Researcher: The target is a PadR family transcriptional regulator from Actinomycetospora. Its site spans helices and loops, with many arginines around a few nonpolar side chains. The binder is an 80-residue minibinder.

Target sequence: MAPGRGAILLTMTTTASRRATGSRARIRDRGQVDAIVLAALADGPLRQDEIADVLRSQVGDALDLPFSRIVPTLHRLQRNRLVSRPSQDPRRYRLTDTGTRSLAARRRAADAFAASLHHLADGGGR

Starting binder: SNEEFIEAIKEKIESTKEVKKAKKEGKDPEKVKETLAKNIIDLEDFKIALDEDEDEDEDEDREEIKKLLKKLKKLIKSLL

Modelled complex:
Amino acid sequence: MAPGRGAILLTMTTTASRRATGSRARIRDRGQVDAIVLAALADGPLRQDEIADVLRSQVGDALDLPFSRIVPTLHRLQRNRLVSRPSQDPRRYRLTDTGTRSLAARRRAADAFAASLHHLADGGGR
Amino acid sequence: SNEEFIEAIKEKIESTKEVKKAKKEGKDPEKVKETLAKNIIDLEDFKIALDEDEDEDEDEDREEIKKLLKKLKKLIKSLL
């Protein structure tokens, strides 16, 4: 009945496609937001404001990720031990070993989903 | 997302209550200092996030967030 019932990645992709002429997609799936924030930390530790800046500069044209999404995501990732803040630098978040593995797994799943969607929508038509 | 924000603040309130108890009991003074410092930073980050993302939606969750941040601030101040 309501839009957005479909797969979470599909919902984001569909919204972005419909709004390609000037809108940014809003990610509704918390797991996808988690993956994006983890990816921002792939190259090393960052402060919260630096994470927001990286996301705005790198994907801000396509995705709407305000501080109200980023901050609780970081706290959730820290609670789940996917990121940490060392005692000597408590403003910077870094990936843990588990977080690095989680990011890799999430990237593979996203690639598989996107490839499957593309195949069925473009090449699987009969 | 406001629900997740509220949850994060509530967890820091509980963390700070645990710091207060540990300080009163004289336990783990290094951990007490470390946790308090992180909770101070988190309070600042929560306030920045609330201010930066202010949209004009009138939302009971925003009022609850403000109330919880005042509670966290007061609790932290009692330990300084």

Modeller: All structures and binding effects here are model predictions, so experiments might show something different. Each step modifies the template, the best binder so far.

Researcher: K38 in the binder's second helix hydrogen-bonds to the backbone of target R85 and rests on target P90. What does K38W do?

Modeller: It comes out behind in the prediction, with no reliable placement on the target. Tryptophan's broad double ring may fit poorly against this loop.

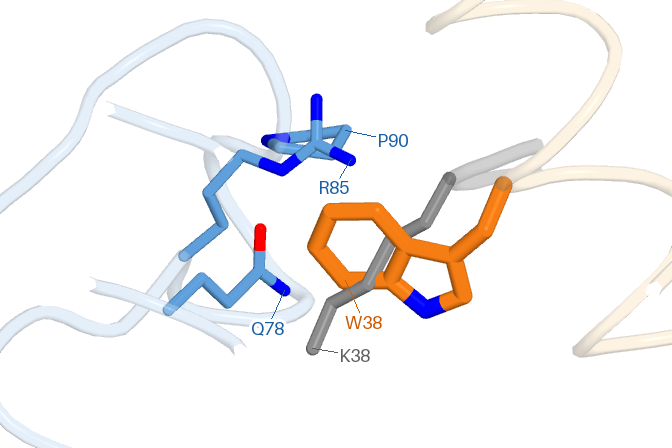
K38W near target Q78, R85 and P90, with the old side chain gray, the new one orange and target residues blue. Each close-up shows one of several predicted models, with close polar atoms joined by dashes; some don't hold up in repeat predictions, and the text doesn't count them.

Researcher: E4 in the binder's first helix forms a salt bridge with target R30 and touches target P72. What about E4Q?

Modeller: The prediction puts it behind, and the binding arrangement becomes uncertain. Glutamine keeps the size but removes the charge, which suggests that attraction to the target's arginines matters here.

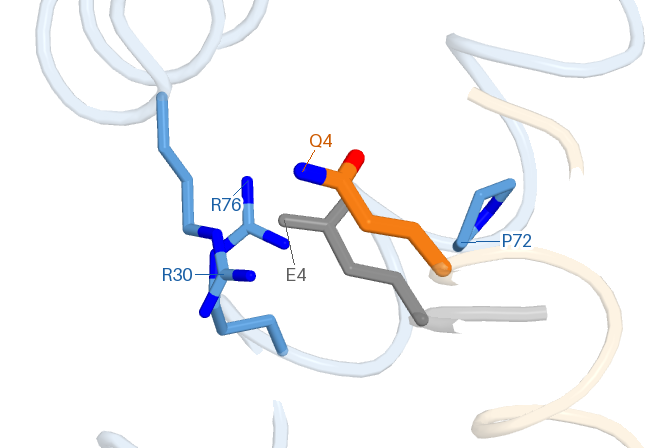
E4Q with target R30, P72 and R76.

Researcher: Binder E52, at the end of the second helix, lies against target F67. How does E52R fare?

Modeller: It comes out ahead in the prediction and becomes the template. Arginine keeps that contact and adds a salt bridge to target D53, which apparently outweighs sitting near the positive target R56.

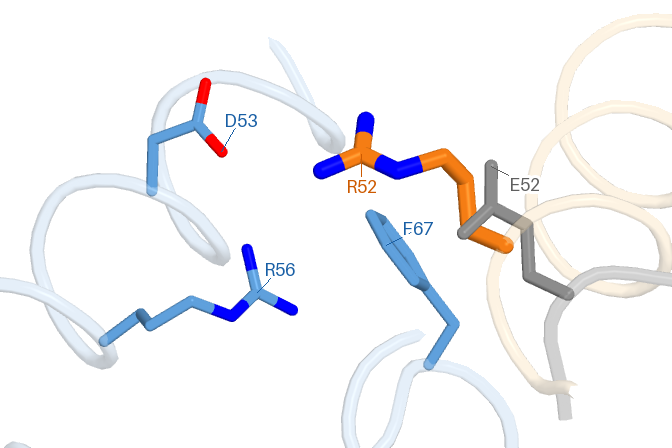
E52R with target D53, R56 and F67.

Researcher: Now I41W, D42F, R52E and D53E together. Binder I41 touches target P90 and R91, while binder D42 meets target H75 and pairs with target R85. Binder R52 has the contacts just described, and binder D53, in a loop, touches target P66 and F67 and hydrogen-bonds to the target backbone at F67 and S68.

Modeller: This set comes out far behind, without a dependable pose. It removes the binder's side of two salt bridges and adds two bulky rings, but no single change can be blamed.

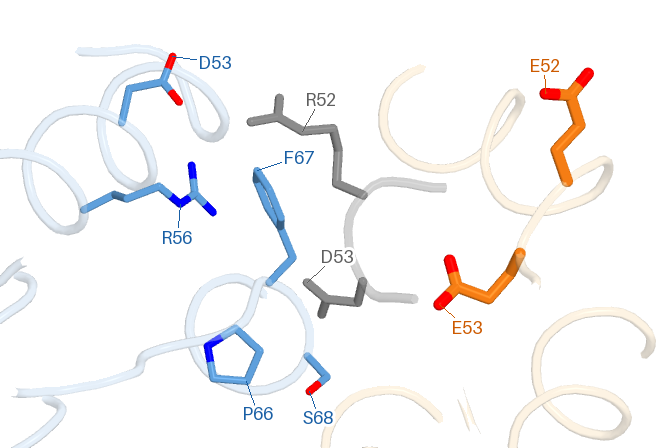
R52E and D53E, with the variant laid onto the earlier pose, near target D53, R56, P66, F67 and S68.

Researcher: What about E34T, I41W, D45E and A49Y, all in the second helix? In the template, E34 has no steady partner, I41 touches target P90 and R91, D45 contacts target Q48 with a backbone hydrogen bond, and A49 meets target F67.

Modeller: They land far behind in the prediction, and no clear complex emerges. Three side chains grow along the contact face, so crowding is plausible, though the effects cannot be separated.

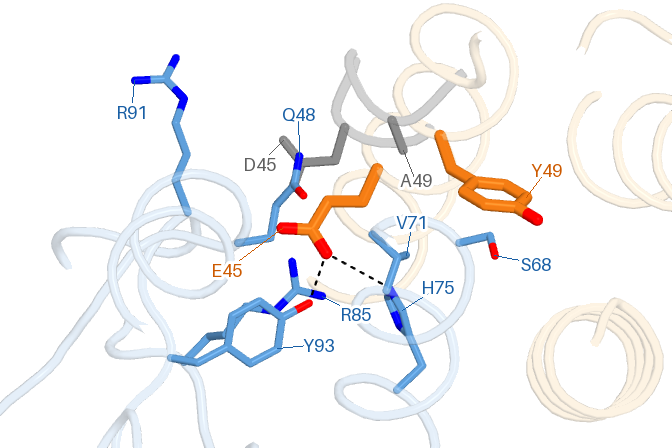
D45E and A49Y among target Q48, S68, V71 and H75.

Researcher: Binder F5, in the first helix, sits against target S68 and V71. What happens with F5L?

Modeller: It comes out behind the template. Leucine touches target P72 instead. Elsewhere, binder K38 gains a hydrogen bond to the backbone of target R85, and binder I48 and D53 pick up target F67 and S68, respectively. Those gains leave the setback unexplained, though losing the ring's contacts may contribute.

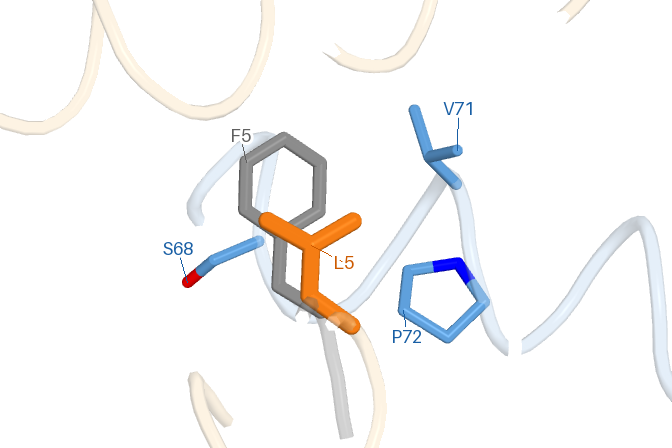
F5L with target S68, V71 and P72.

Researcher: And F5D, replacing that same ring beside target S68 and V71?

Modeller: That falls far behind in the prediction, with no settled pose. Burying a charge near target V71 probably costs more than placing a nonpolar leucine there.

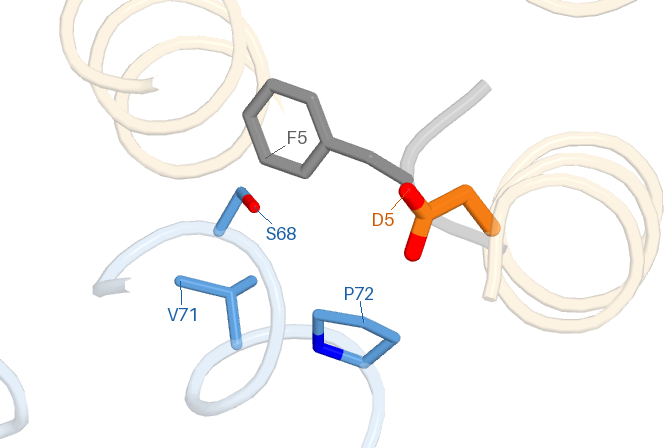
F5D with target S68, V71 and P72.

Researcher: Binder E34 touches target S87 in the starting design but has no steady contact in the template. What does E34H do?

Modeller: It comes out far behind, and the binder cannot be placed reliably. Direct contacts don't explain this. The acid may offer longer-range attraction to the arginine-rich site, or stabilize its own helix.

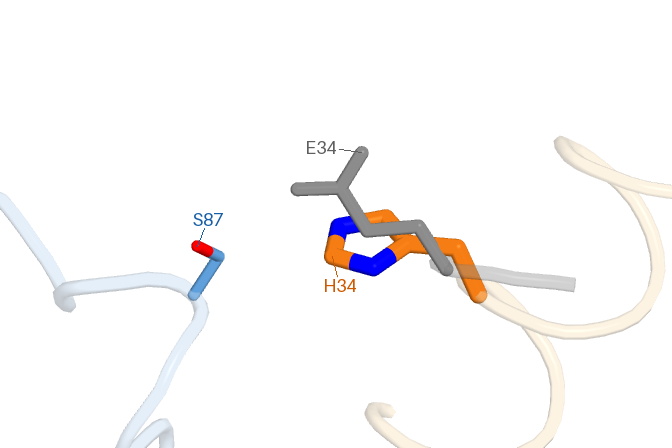
E34H near target S87.

Researcher: How about E34K, at the same position without a steady partner?

Modeller: Lysine also comes out far behind, with the pose unresolved. Both replacements remove a negative charge, consistent with that charge being useful at a distance.

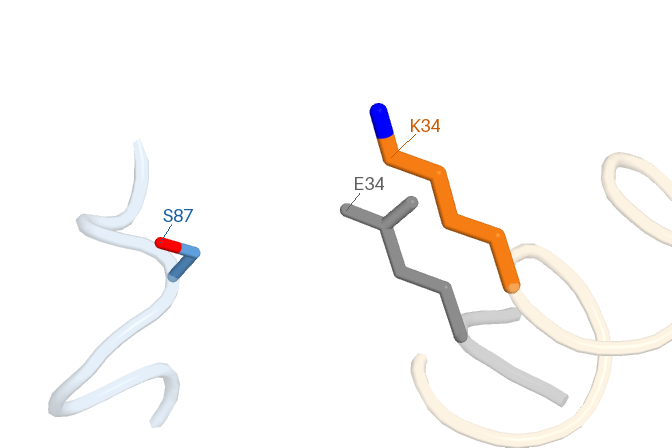
E34K near target S87.

Researcher: In the template, binder K38 only grazes target R85. What does K38Y give?

Modeller: The prediction puts it far ahead, making it the new template. Tyrosine hydrogen-bonds to the backbone of target R85 and lies against target R85 and P90. A single ring tipped with a hydroxyl seems to suit this loop in a way that the larger tryptophan does not.

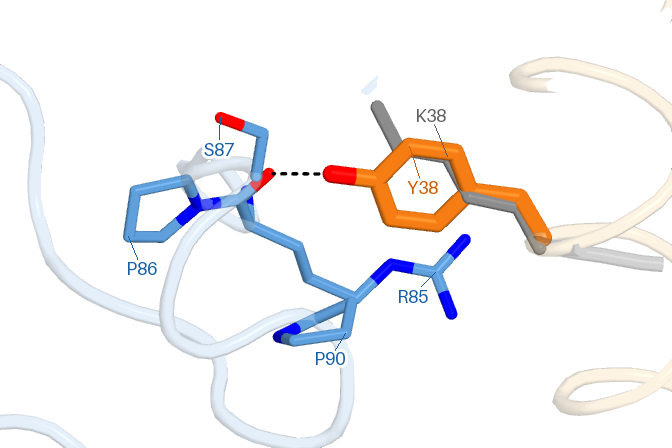
K38Y with target R85, P86, S87 and P90.

Researcher: This step combines F5L, I48F, A49S and D53V. Binder F5 touches target S68 and V71, binder I48 has no steady partner, and binder A49 meets target F67. Binder D53 rests on target P66 and F67 and hydrogen-bonds to target F67 and S68.

Modeller: Together they come out far ahead in the prediction, and all four enter the template. Binder L5 meets target P72 and binder F48 meets target Q48, while the new serine and valine only brush the target. Binder D45 and R52 gain hydrogen bonds to target Q48, and the former also reaches target V71. Binder E4 loses target P72, and binder R52 loses its bridge to target D53.

The interface seems to resettle around target Q48. No one change earns the credit, and since F5L alone comes out behind, its effect may depend on the others.

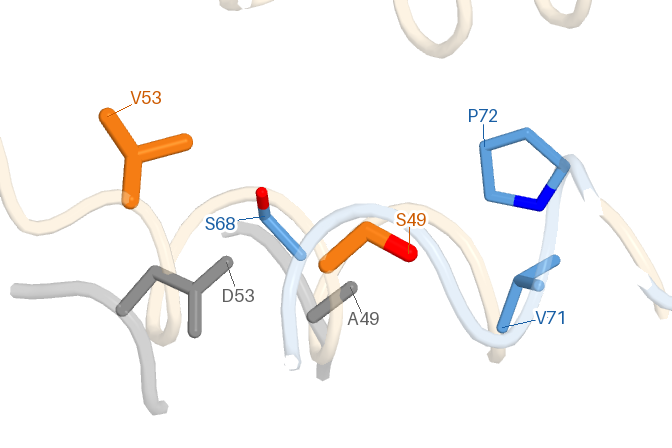
D53V and A49S, with the old binder laid onto the new pose, near target S68, V71 and P72.

Researcher: Consider Y38N, I41F, F48I and R52L. Binder Y38 now hydrogen-bonds to the target backbone at R85 and P86 and touches target R85 and P90. Binder I41 meets target P90 and R91, binder F48 meets target Q48, and binder R52 bonds to target Q48 while touching target F67 and S68.

Modeller: The combination comes out far behind and yields no trustworthy pose. It probably weakens the contacts at the target loop and around target Q48 at once.

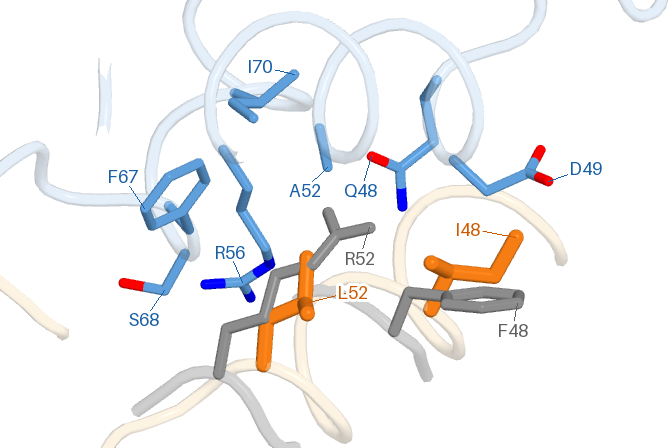
R52L and F48I near target Q48, F67 and S68.

Researcher: What about I41D alone, where the binder's isoleucine lies against target P90 and R91?

Modeller: It ends up far behind in the prediction. Aspartate still touches target R91, but forms no salt bridge and loses target P90. This spot appears to need nonpolar surface, even with an arginine beside it.

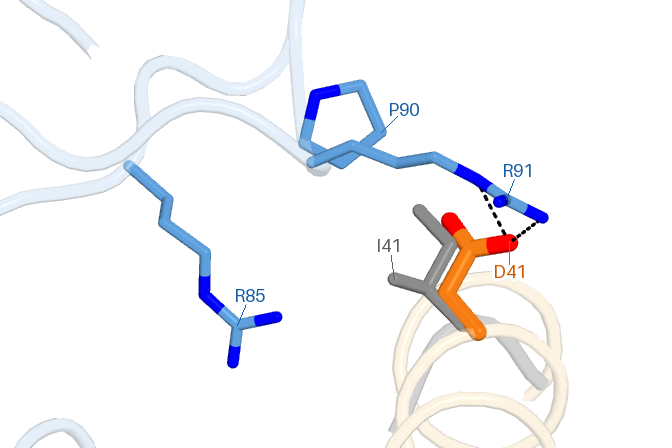
I41D with target R85, P90 and R91.

Researcher: Next are L5I, S15T, R52L and V53E. Binder L5 touches target P72, binder S15 has no steady contact, binder R52 engages target Q48, F67 and S68, and binder V53 skims target S68.

Modeller: These come out far behind, leaving the placement uncertain. Leucine cannot supply arginine's side-chain hydrogen bond, and the branched isoleucine and threonine may suit the first helix less well. Either could contribute.

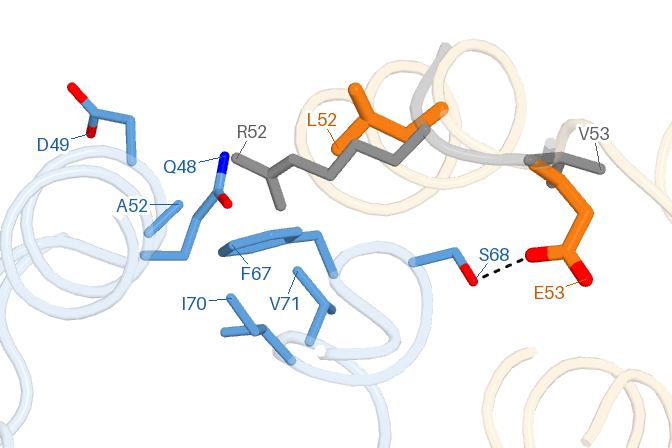
R52L and V53E near target Q48, F67, S68 and V71.

Researcher: How do E11S, I41Y, D42E and F46P fare? Binder E11 forms a salt bridge with target R79, and binder I41 touches target P90 and R91. Binder D42 hydrogen-bonds to target H75 and pairs with target R85, while binder F46 covers target V71 and H75.

Modeller: The prediction places them far behind, with no convincing complex. Proline removes a ring and is likely to disrupt the second helix, although the other three changes may also hurt.

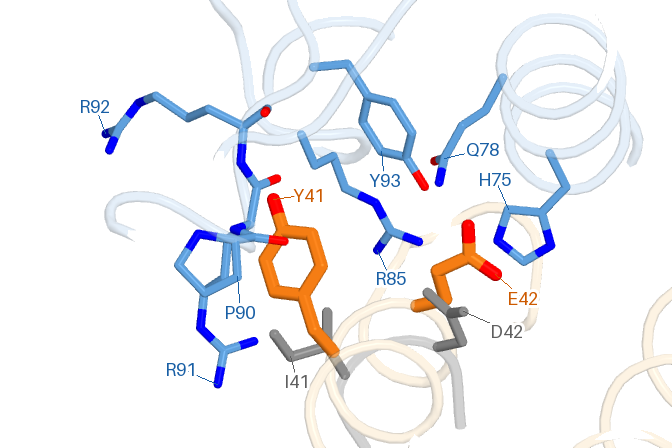
D42E and I41Y, with the variant laid onto the earlier pose, near target H75, R85, P90 and R91.

Researcher: And N2L, L5F, Y38G and V53R? Binder N2 and V53 each graze target S68, binder L5 meets target P72, and binder Y38 holds target R85, P86 and P90.

Modeller: This variant comes out far behind and lacks a reliable pose. Glycine gives up tyrosine's whole side chain and tends to loosen helices, a plausible cause that this step doesn't isolate.

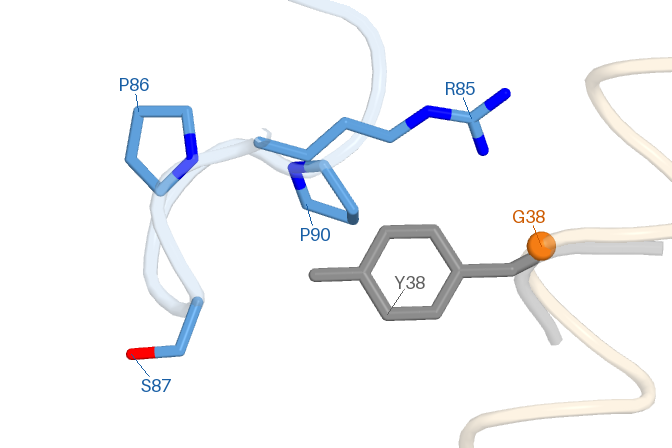
Y38G with target R85, P86, S87 and P90.

Researcher: What of E11H, Y38Q, S49Q and R52W? Binder E11 pairs with target R79, and binder Y38 holds the same target loop. Binder S49 lightly touches target S68, V71 and P72, and binder R52 engages target Q48, F67 and S68.

Modeller: They fall far behind in the prediction, with no clear arrangement on the target. Three polar interactions are put at risk, and a larger residue at binder position 49 may crowd the interface. Their separate costs are unknown.

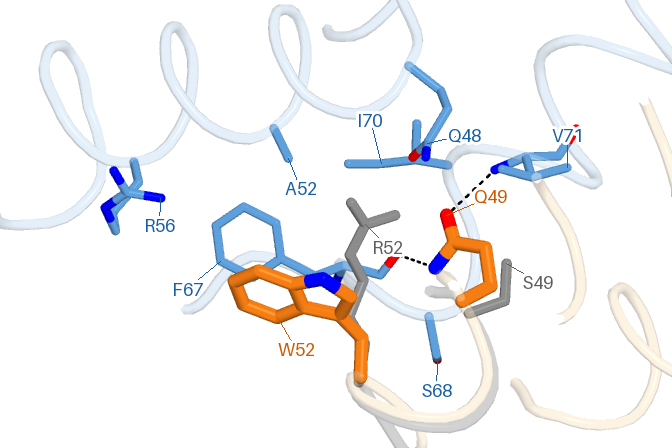
R52W and S49Q near target Q48, F67, S68 and V71.

Researcher: Binder D42 rests on and hydrogen-bonds to target H75, and forms a salt bridge with target R85. What does D42L do?

Modeller: It comes out far behind, with no dependable pose. Leucine has a similar branched shape but can make neither polar interaction, so the carboxylate is probably what matters.

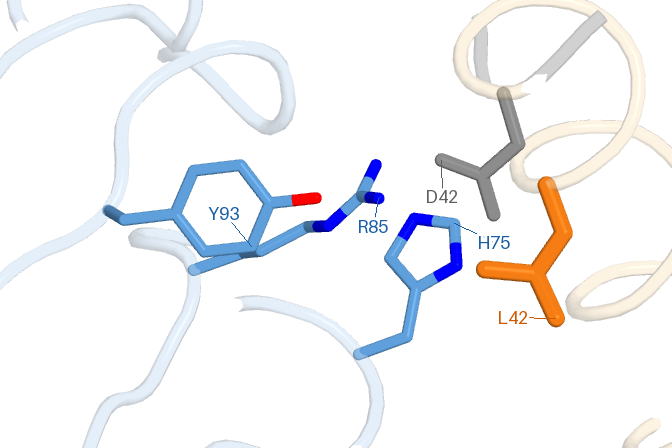
D42L with target H75, R85 and Y93.

Researcher: Which design is best overall?

Modeller: The template carrying F5L, K38Y, I48F, A49S, E52R and D53V. It comes out far ahead of the start in the prediction, and its interface is modelled with confidence.

Final binder: SNEELIEAIKEKIESTKEVKKAKKEGKDPEKVKETLAYNIIDLEDFKFSLDRVEDEDEDEDREEIKKLLKKLKKLIKSLL

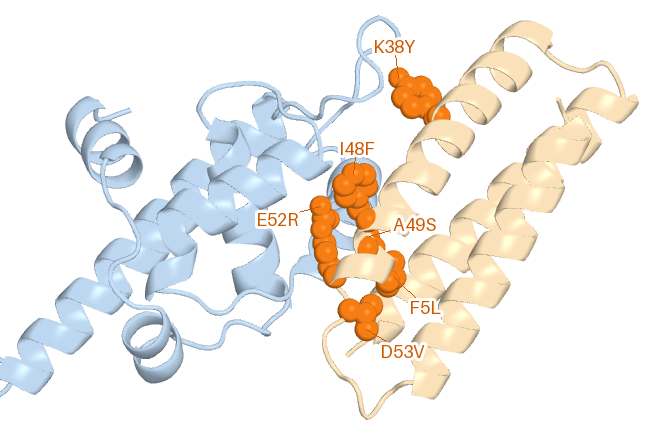
The whole final complex, with the target pale blue, the binder pale orange and side chains that differ from the start as orange spheres.

Researcher: So what does this target want from a binder?

Modeller: The predictions favor acids facing its arginines: binder E4 with target R30, R69 and R76, binder E11 with target R79, and binder D42 with target R85 and the neighboring H75. Single changes support the acids at binder positions 4 and 42, and also at 34 despite its lack of a steady contact.

At the target loop, they favor binder Y38 for packing and backbone hydrogen bonds, with nonpolar binder I41 against target P90 and R91. Binder L5 and A8 cover target P72, and binder F46 covers target V71 and H75. Around target Q48, binder D45 and R52 supply hydrogen bonds and binder F48 supplies packing, an arrangement that appears with a group of changes.

The predictions disfavor removing those acids, putting aspartate at binder positions 5 or 41, and placing tryptophan at 38. Larger rings at binder position 41 and proline in the second helix also look risky, though the evidence comes only from combinations. Negative charge seems to help where it complements the target's arginines without displacing nonpolar packing.